The target was a filamentous hemagglutinin N-terminal domain-containing protein from Xanthomonas, and the sequence used may represent just one domain of it. The site was a largely nonpolar patch of beta strands with an adjoining loop, and the binder was a 113-residue nanobody. Every structure and every effect on binding described here was a computational prediction, not a measurement.

Target sequence: MHATIHTATSPRTLPLRHCPLAVALAAALMTMPVSGLAQVAANQLPTGGSIAGGTGTINAVNGSSRTVDQTSSRMALTWSAFDIGSSATMIFNQPSASSVVLNLVQSGNPTQIYGNINANGQVFLLTATAY

Starting nanobody: QVQLQESGGGLVQPGGSLRLSCAASGTTISILGMGWYRQAPGKERELVASINFAGIKKYAESVEGRFTISRDNVKNTLYLQMNSLKPEDTAMYYCRDLFFGSWGQGTQVTVSS

Predicted starting complex, target first:
């Protein structure tokens, strides 16, 4: 199993870049030239989420956002897909700047993040690539 | 929450082999960094081998080439294959979840002629 860490880059994601210790999300995808082949809806948000460890809540989509409320210092989540559309925001509310949430994406397809991720702690995104 | 149970320890002659197992419950092992530690009498607990979430393995210098860490995500089980065992490998061996920090209760390995 091969896990990949991605850093998301989008227009107006500056808050994530200026949060020391708040976000450690690595996703750098320059696949936009082939966007006609792999389409992500503008309001797409991560789907099929489940809590694999720790405590918290994965809230229902509200408009163009989905919020995870973490209550333990460390939390682990699994997702069927973690694609984020260009008009969508994924929000992680964590107890402190030192809190950690681990997100395992179980899709065999590359995760495409065009929108925003906001967090007040550390967020890791792990993608599994089947061989 | 996370519960870890080691098995597979025992008494073995120098040069022998053992395979330790660590059955995990309360989480999915495929998303955890996992490690094997050991503690000999009168010594501090030391890291023997680890496997991170990306599948990258690391070993203590004293066991490199002799021990192999692996995991089976279907069985939710961590393994330590121990070959060419030496008397200095005698210790209580512990499985650890590196993300949540949980420990197993340990399994004894004794290498003696």
């Amino acid at each position: 199993m091969h896990a990949t860490i991605h850093t998301a880059t989008s227009p107006r994601t500056l808050p994530l870049r200026h949060c020391p210790l708040a976000v450690a999300l690595a996703a750098a995808l320059m696949t936009m030239p082939v966007s006609g082949l792999a389409q992500v809806a503008a309001n797409q948000l991560p789907t099929g989420g489940s809590i694999a460890g720790g405590t918290g809540t994965i809230n229902a989509v509200n408009g163009s956002s989905r919020t995870v409320d973490q209550t333990s210092s460390r939390m682990a989540l699994t997702w069927s897909a973690f694609d984020i559309g260009s008009s969508a925001t994924m929000i992680f509310n964590q107890p402190s700047a030192s809190s950690v949430v681990l997100n395992l994406v179980q899709s065999g397809n590359p995760t495409q993040i065009y929108g925003n991720i906001n967090a007040n702690g550390q967020v890791f995104l792990l993608t599994a690539t089947a061989y | 929450q996370v519960q870890l149970q080691e098995s597979g320890g025992g008494l073995v002659q120098p040069g022998g082999s053992l395979r330790l197992s660590c059955a995990a419950s309360g989480t999915t092992i495929s998303i955890l960094g996992m490690g094997w530690y050991r503690q000999a009498p009168g010594k501090e607990r030391e890291l023997v081998a680890s496997i991170n979430f990306a599948g990258i393995k690391k070993y203590a210098e004293s066991v490199e080439g002799r021990f192999t860490i692996s995991r089976d995500n279907v069985k939710n089980t961590l393994y330590l294959q121990m070959n060419s065992l030496k008397p200095e490998d005698t210790a209580m061996y512990y499985c650890r979840d590196l993300f949540f920090g949980s420990w197993g209760q340990g399994t004894q390995v004794t290498v003696s002629s």

Residues are numbered sequentially along each chain, not by an antibody scheme. At the start, the nanobody's Ile31 in CDR1 lay against the target's Leu104, and its Phe53 in CDR2 against Ile5 and Leu126. From CDR3, Phe99 met the target's Arg74, Met75, Val100 and Leu102, while Phe100 covered Gly53, Arg74 and Ala76. Each candidate was made from the current lead, initially this design, and compared with it.

The first candidate was F99L, and its predicted binding was impaired. The CDR3 phenylalanine had spanned the target's Met75, Val100 and Leu102 as well as Arg74, and with leucine there the nanobody could not be placed reliably. Leucine is also hydrophobic, so the patch may have needed the reach and flat face of the ring. The starting design stayed.

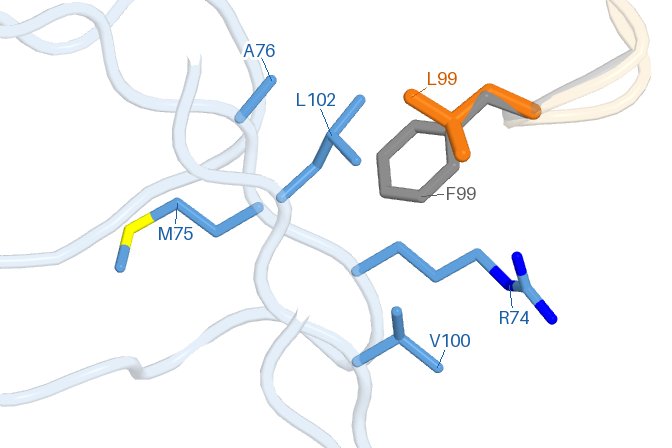
F99L is shown near the target's Arg74, Met75, Val100 and Leu102, with the old side chain gray, the new one orange and target residues blue. The close-ups each come from a single predicted structure, whose polar contacts are dashed; the discussion ignores those that don't recur across predictions.

For T28D/I31V/G101E, the model indicated improved binding. In CDR1, Thr28 had made no lasting contact, whereas Asp28 rested against the target's Ala52 and formed a main-chain hydrogen bond with it. That bond did not use the carboxylate, so it may have reflected how the loop sat. Val31 kept the contact with the target's Leu104 and added Thr78, and the nanobody's Leu32 and Phe99 both gained the target's Ala76. Glu101 in CDR3, like the glycine before it, had no steady partner. No one mutation could be credited, and all three went into the current lead.

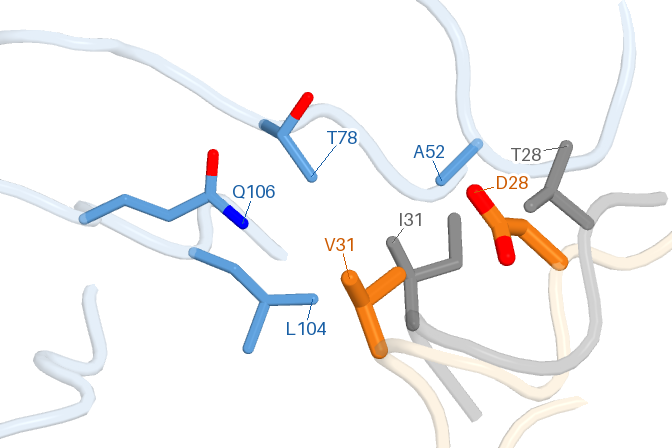
I31V and T28D are shown with the target's Ala52, Thr78, Leu104 and Gln106.

With V31R/F53Y/F100Y, predicted binding suffered badly. No dependable pose remained. In the current lead, Val31 had met the target's Thr78 and Leu104, Phe53 had met Leu104 and Leu126, and Phe100 had lain along Gly53, Gly54 and Arg74 through Ala76. Each mutation brought a charge or hydroxyl to a mostly nonpolar contact, which could be costly to bury, but their effects could not be separated.

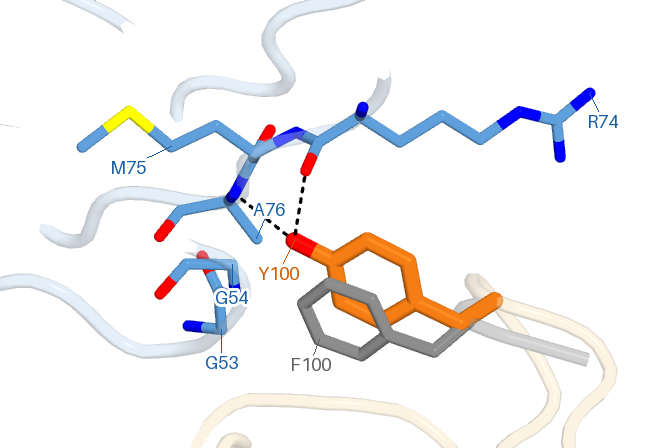
F100Y is shown with the target's Gly53, Gly54, Arg74, Met75 and Ala76.

Against the current lead, G26H/F99M/F100S likely lost on binding by a wide margin. It too gave no trustworthy pose. Gly26 in CDR1 had only grazed the target's Ala52 through Gly54, but Phe99 had combined extensive nonpolar contact with a hydrogen bond from its backbone to the target's Arg74. Replacing both CDR3 rings, one with flexible methionine and one with small, polar serine, plausibly removed the core of the interface.

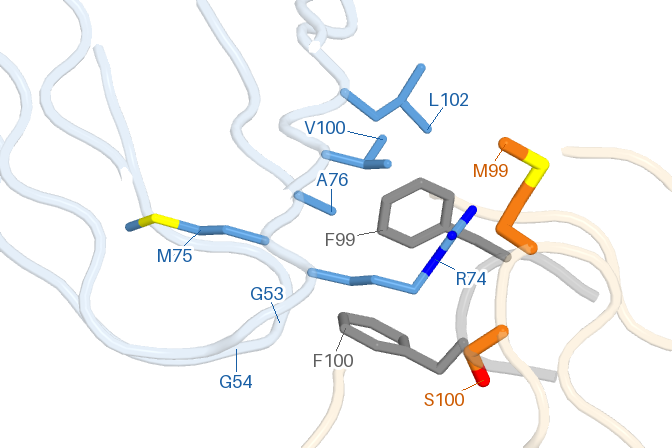
F99M and F100S are shown with the target's Gly53, Gly54, Arg74, Met75, Ala76, Val100 and Leu102.

Predicted binding by V31Y/L32F/F99W trailed far behind that of the current lead. Val31 had fitted against the target's Thr78 and Leu104, Leu32 against Ala76, and Phe99 over the patch around Met75 and Leu102. With all three enlarged, the model found no convincing arrangement. Crowding was a reasonable explanation, though it could not be pinned on one position.

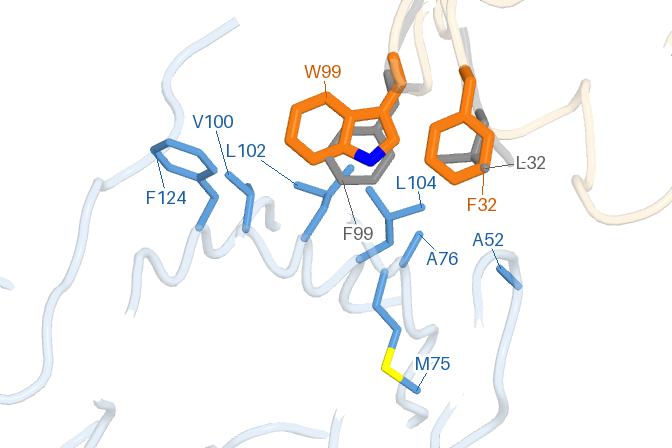
F99W and L32F are shown with the target's Met75, Ala76, Val100, Leu102, Leu104 and Phe124.

The V31L candidate was predicted to be severely impaired in binding. Where valine had sat firmly on the target's Thr78 and Leu104, leucine only brushed them, along with Ala52 and Gln106. The nanobody's Asp28 also lost its packing against the target's Ala52, and Leu32 came away from Ala76. Isoleucine and valine, which both branch at the beta carbon, had each made good contact here. Leucine branches one carbon farther out, and that shape may have unseated the surrounding part of CDR1.

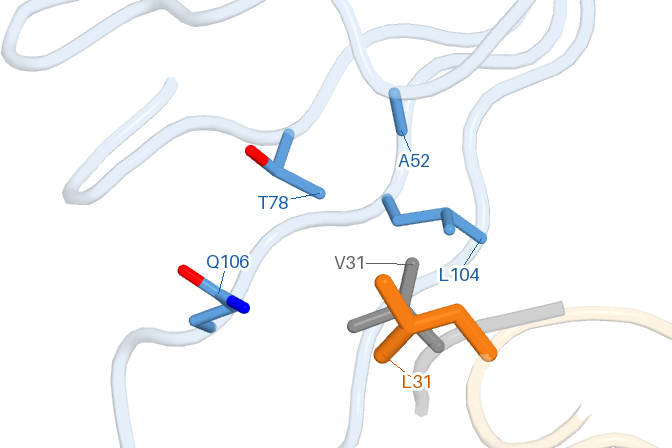
V31L is shown with the target's Ala52, Thr78, Leu104 and Gln106.

The model's verdict on F100R was greatly impaired binding. The ring had covered the target's Gly53, Gly54 and Arg74 through Ala76, and with arginine no pose could be trusted. The mutation replaced a nonpolar group with a positive charge next to the target's own Arg74, so repulsion and the cost of shedding water were both plausible causes.

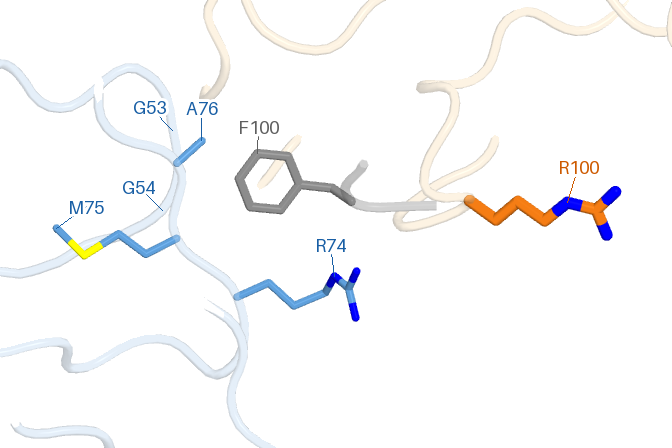
F100R is shown with the target's Gly53, Gly54, Arg74, Met75 and Ala76.

With F100L, predicted binding improved. Leucine touched less of the target than phenylalanine had, keeping Gly53 and Arg74 but giving up Gly54, Met75 and Ala76. Meanwhile the nanobody's Glu101 settled against the target's Arg74. A smaller side chain that was still hydrophobic may have let this part of CDR3 seat better, bringing the acidic neighbor toward the arginine. This candidate became the current lead.

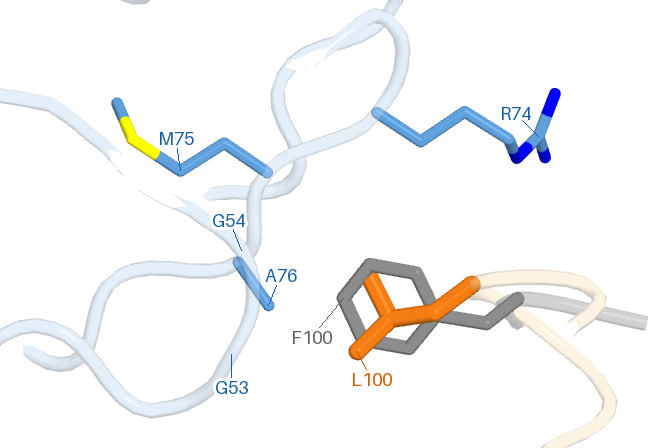
F100L is shown with the target's Gly53, Gly54, Arg74, Met75 and Ala76.

The CDR2 pair F53R/A54L likely beat the current lead on binding. By this stage the nanobody's Phe53 only skimmed the target's Ala3 and Leu126, and Arg53 was similarly loose against Leu104 and Leu126. Neither alanine nor leucine at nanobody position 54 made a steady contact. The contacts did not explain the gain, and both mutations were carried forward together.

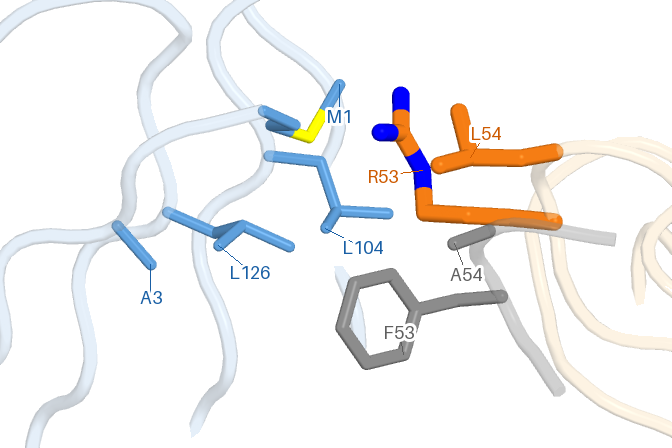
F53R and A54L are shown with the target's Met1, Ala3, Leu104 and Leu126.

Binding by N52S/K57T/L100F was predicted to fall short of the current lead's. The two CDR2 positions had no stable hold on the target before or after. The restored Phe100 spread back over the target's Gly54, Met75 and Ala76, but Glu101 lost Arg74. That made position 100 the natural suspect, although this candidate alone could not establish it.

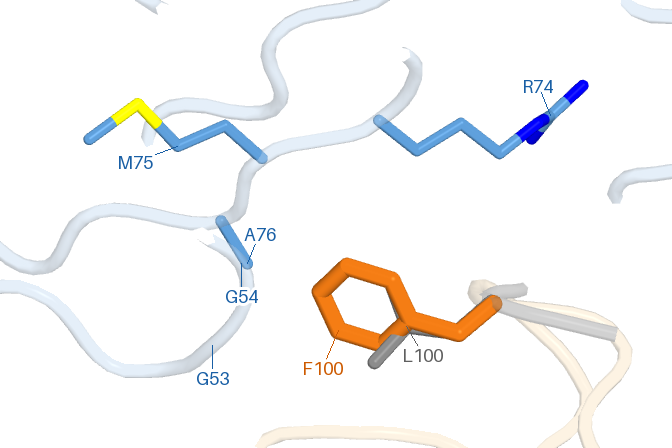
L100F is shown with the target's Gly53, Gly54, Arg74, Met75 and Ala76.

On its own, L100F was impaired in predicted binding. The ring added the target's Gly54 and Met75 to the Gly53 and Arg74 contacts that leucine made, and again Glu101 came away from Arg74. The reversal was therefore enough to cause a loss, and a broader footprint at this position did not mean a better modelled fit.

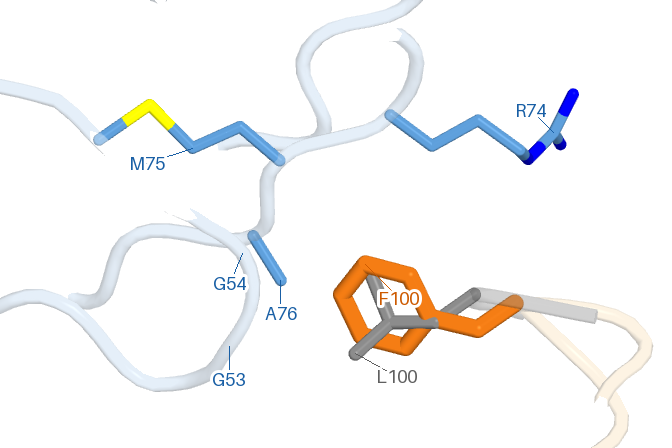
The single mutation L100F is shown with the target's Gly53, Gly54, Arg74, Met75 and Ala76.

For I29V/I56T/L100F, the model returned much poorer binding. Phe100 again took the wider footprint while Glu101 lost the target's Arg74, and the nanobody's Arg53 drew closer to the target's Leu104. Position 29 in CDR1 and position 56 in CDR2 had no steady contact with either side chain. The loss exceeded that of L100F alone, which the contacts did not account for. One or both isoleucines may have helped support the loops.

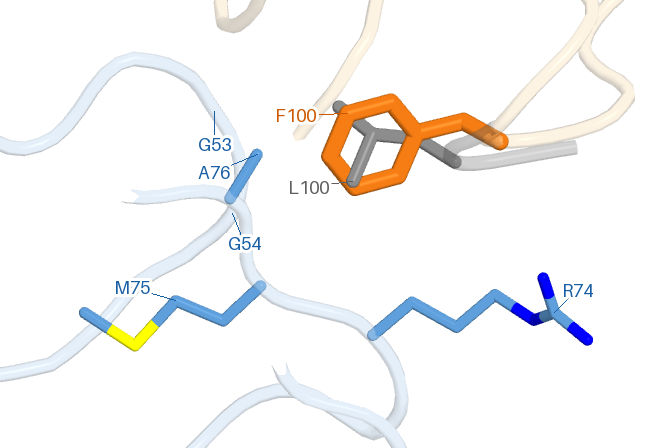
L100F is shown beside the target's Gly53, Gly54, Arg74, Met75 and Ala76.

With L98F, predicted binding was essentially unaffected. Neither side chain at this CDR3 position engaged the target consistently, which probably explained the tolerance. The nanobody's Glu101 did form a salt bridge with the target's Arg74, but no clear advantage came with it, a caution against attributing the benefit of Leu100 to charge pairing alone. The current lead kept Leu98.

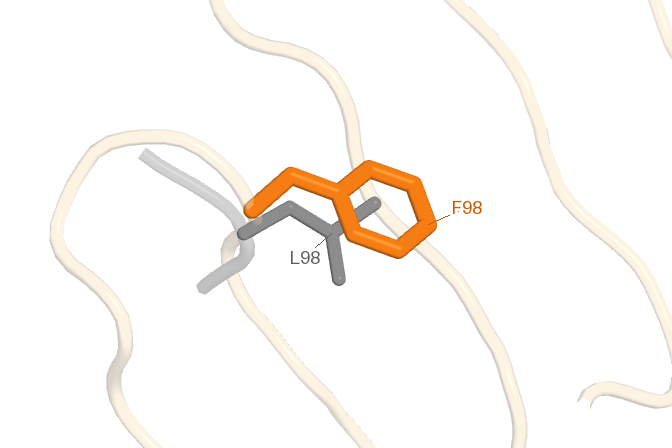
L98F is shown with no target residue near enough to be drawn.

Against the current lead, L32S/K57T/L100F likely lost on binding. Ser32 gave up leucine's contact with the target's Ala76, Thr57 stayed clear of the target as lysine had, and Phe100 spread out as before. Elsewhere, the nanobody's Asp28, Phe99 and Glu101 lost their packing against Ala52, Ala76 and Arg74 respectively, while its Val31 gained Ala52 and Arg53 gained Leu104. Since L100F alone gave a comparable loss, any separate cost of the small, polar serine remained unclear.

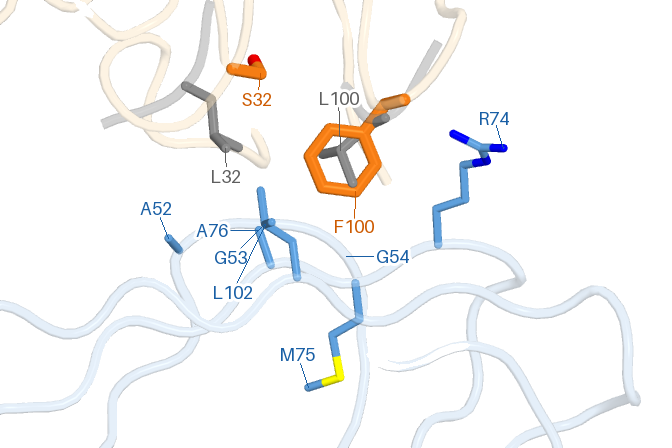
L100F and L32S are shown with the target's Ala52, Gly53, Arg74, Met75, Ala76 and Leu102.

Predicted binding by N52S resembled that of the current lead. Asparagine and serine are both small and polar, and neither held the target from this CDR2 position. The nanobody's Arg53 made firmer contact with the target's Leu104, to no evident benefit. Asn52 was retained.

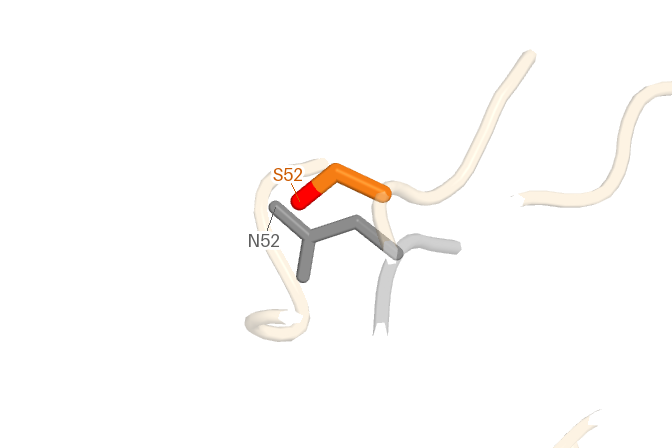
N52S is shown without target residues, none being close enough to draw.

The D28R/V31Y/R53H candidate was heavily impaired in modelled binding. Some of its contacts looked attractive: Tyr31 kept the target's Thr78 and Leu104 and hydrogen-bonded to Gln106, His53 lay against Leu126, and the nanobody's Thr27 bonded to the backbone of the target's Ala52. However, Arg28 only grazed Ala52, without the main-chain bond Asp28 had made, while Leu32 lost the target's Ala76 and Glu101 lost Arg74. The new contacts apparently did not compensate for a displaced CDR1, though no single mutation could be blamed.

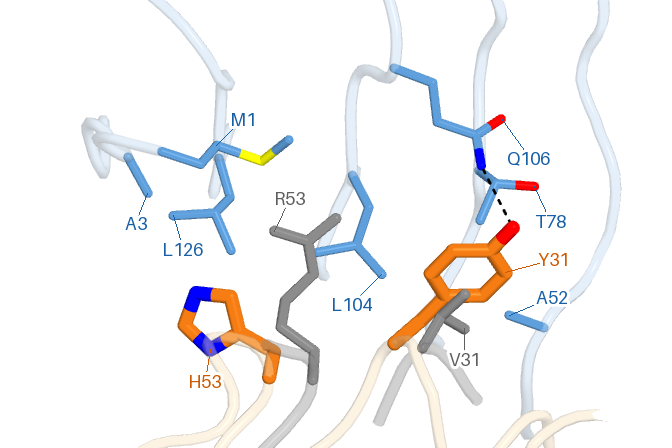
V31Y and R53H are shown with the target's Ala52, Thr78, Leu104, Gln106 and Leu126.

The computed result for L32V/F99D/E101Y was a large loss of binding. The model could no longer settle on a pose. Leu32 had touched the target's Ala76 and Glu101 its Arg74, but the most drastic mutation put a short, charged aspartate where Phe99 had covered Met75, Val100 and Leu102. Even with Arg74 nearby, that surface was probably a poor home for a carboxylate, though the other mutations may have contributed.

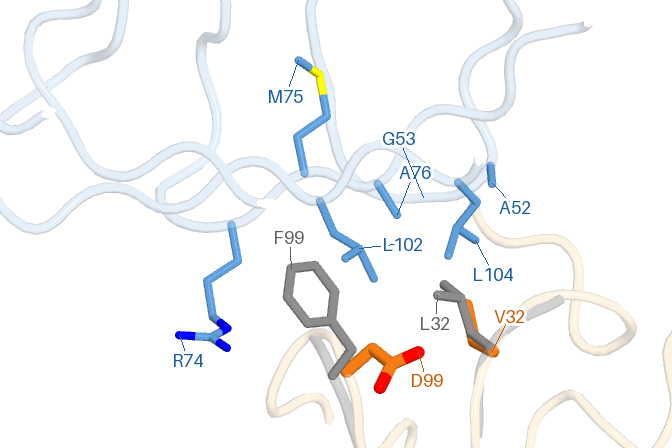
F99D and L32V are shown with the target's Arg74, Met75, Ala76, Leu102 and Leu104.

With K57T/L100F, predicted binding suffered. Position 57 in CDR2 again had no steady partner, and Phe100 regained the target's Gly54, Met75 and Ala76 while Glu101 lost Arg74. The result resembled L100F alone, suggesting that the threonine did little either way.

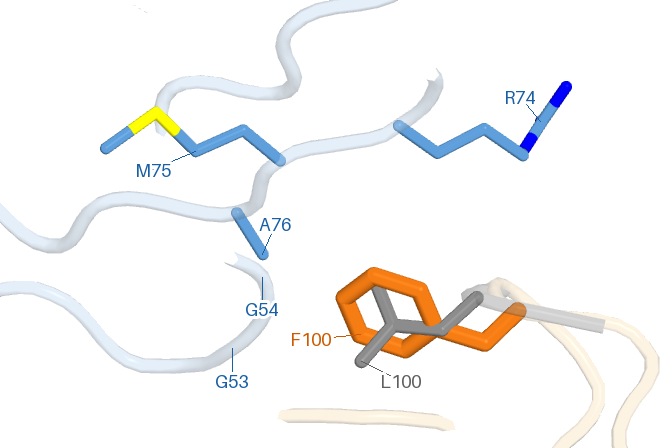
L100F is shown against the target's Gly53, Gly54, Arg74, Met75 and Ala76.

The best design overall carried T28D/I31V/F53R/A54L/F100L/G101E. It was predicted to bind far better than the starting nanobody, although confidence in its interface was only moderate.

Final nanobody: QVQLQESGGGLVQPGGSLRLSCAASGTDISVLGMGWYRQAPGKERELVASINRLGIKKYAESVEGRFTISRDNVKNTLYLQMNSLKPEDTAMYYCRDLFLESWGQGTQVTVSS

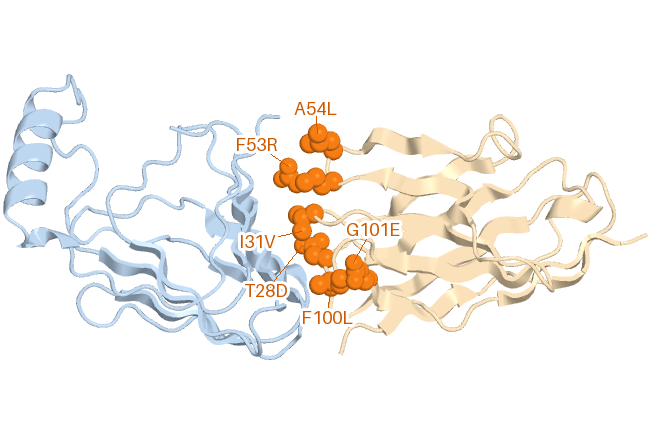
The final complex is shown with the target pale blue, the nanobody pale orange and the side chains that differ from the start as orange spheres.

For this target, the predictions favored an interface carried by CDR3 and CDR1. Nanobody position 99 did best as phenylalanine, covering the target's Arg74, Met75, Ala76, Val100 and Leu102 while its backbone bonded to Arg74. Position 100 preferred leucine, a moderately sized hydrophobe against the target's Gly53 and Arg74, with Glu101 alongside that arginine. In CDR1, the predictions favored a compact, beta-branched residue at 31 against the target's Thr78 and Leu104. The best design also had Leu32 on the target's Ala76, and main-chain hydrogen bonds from Gly26 and Asp28 to the target's Gly54 and Ala52. Arg53 and Leu54 in CDR2 helped as a pair without any firm contact to explain it.

The clearest things to avoid, by these predictions, were leucine at nanobody position 31 or 99, and arginine or a return to phenylalanine at 100. Bulkier residues at 31 and the other replacements for Phe99 also fared badly, though only in combinations. Throughout, extra contacts counted for little when they came with a disturbed fit of CDR1 or CDR3.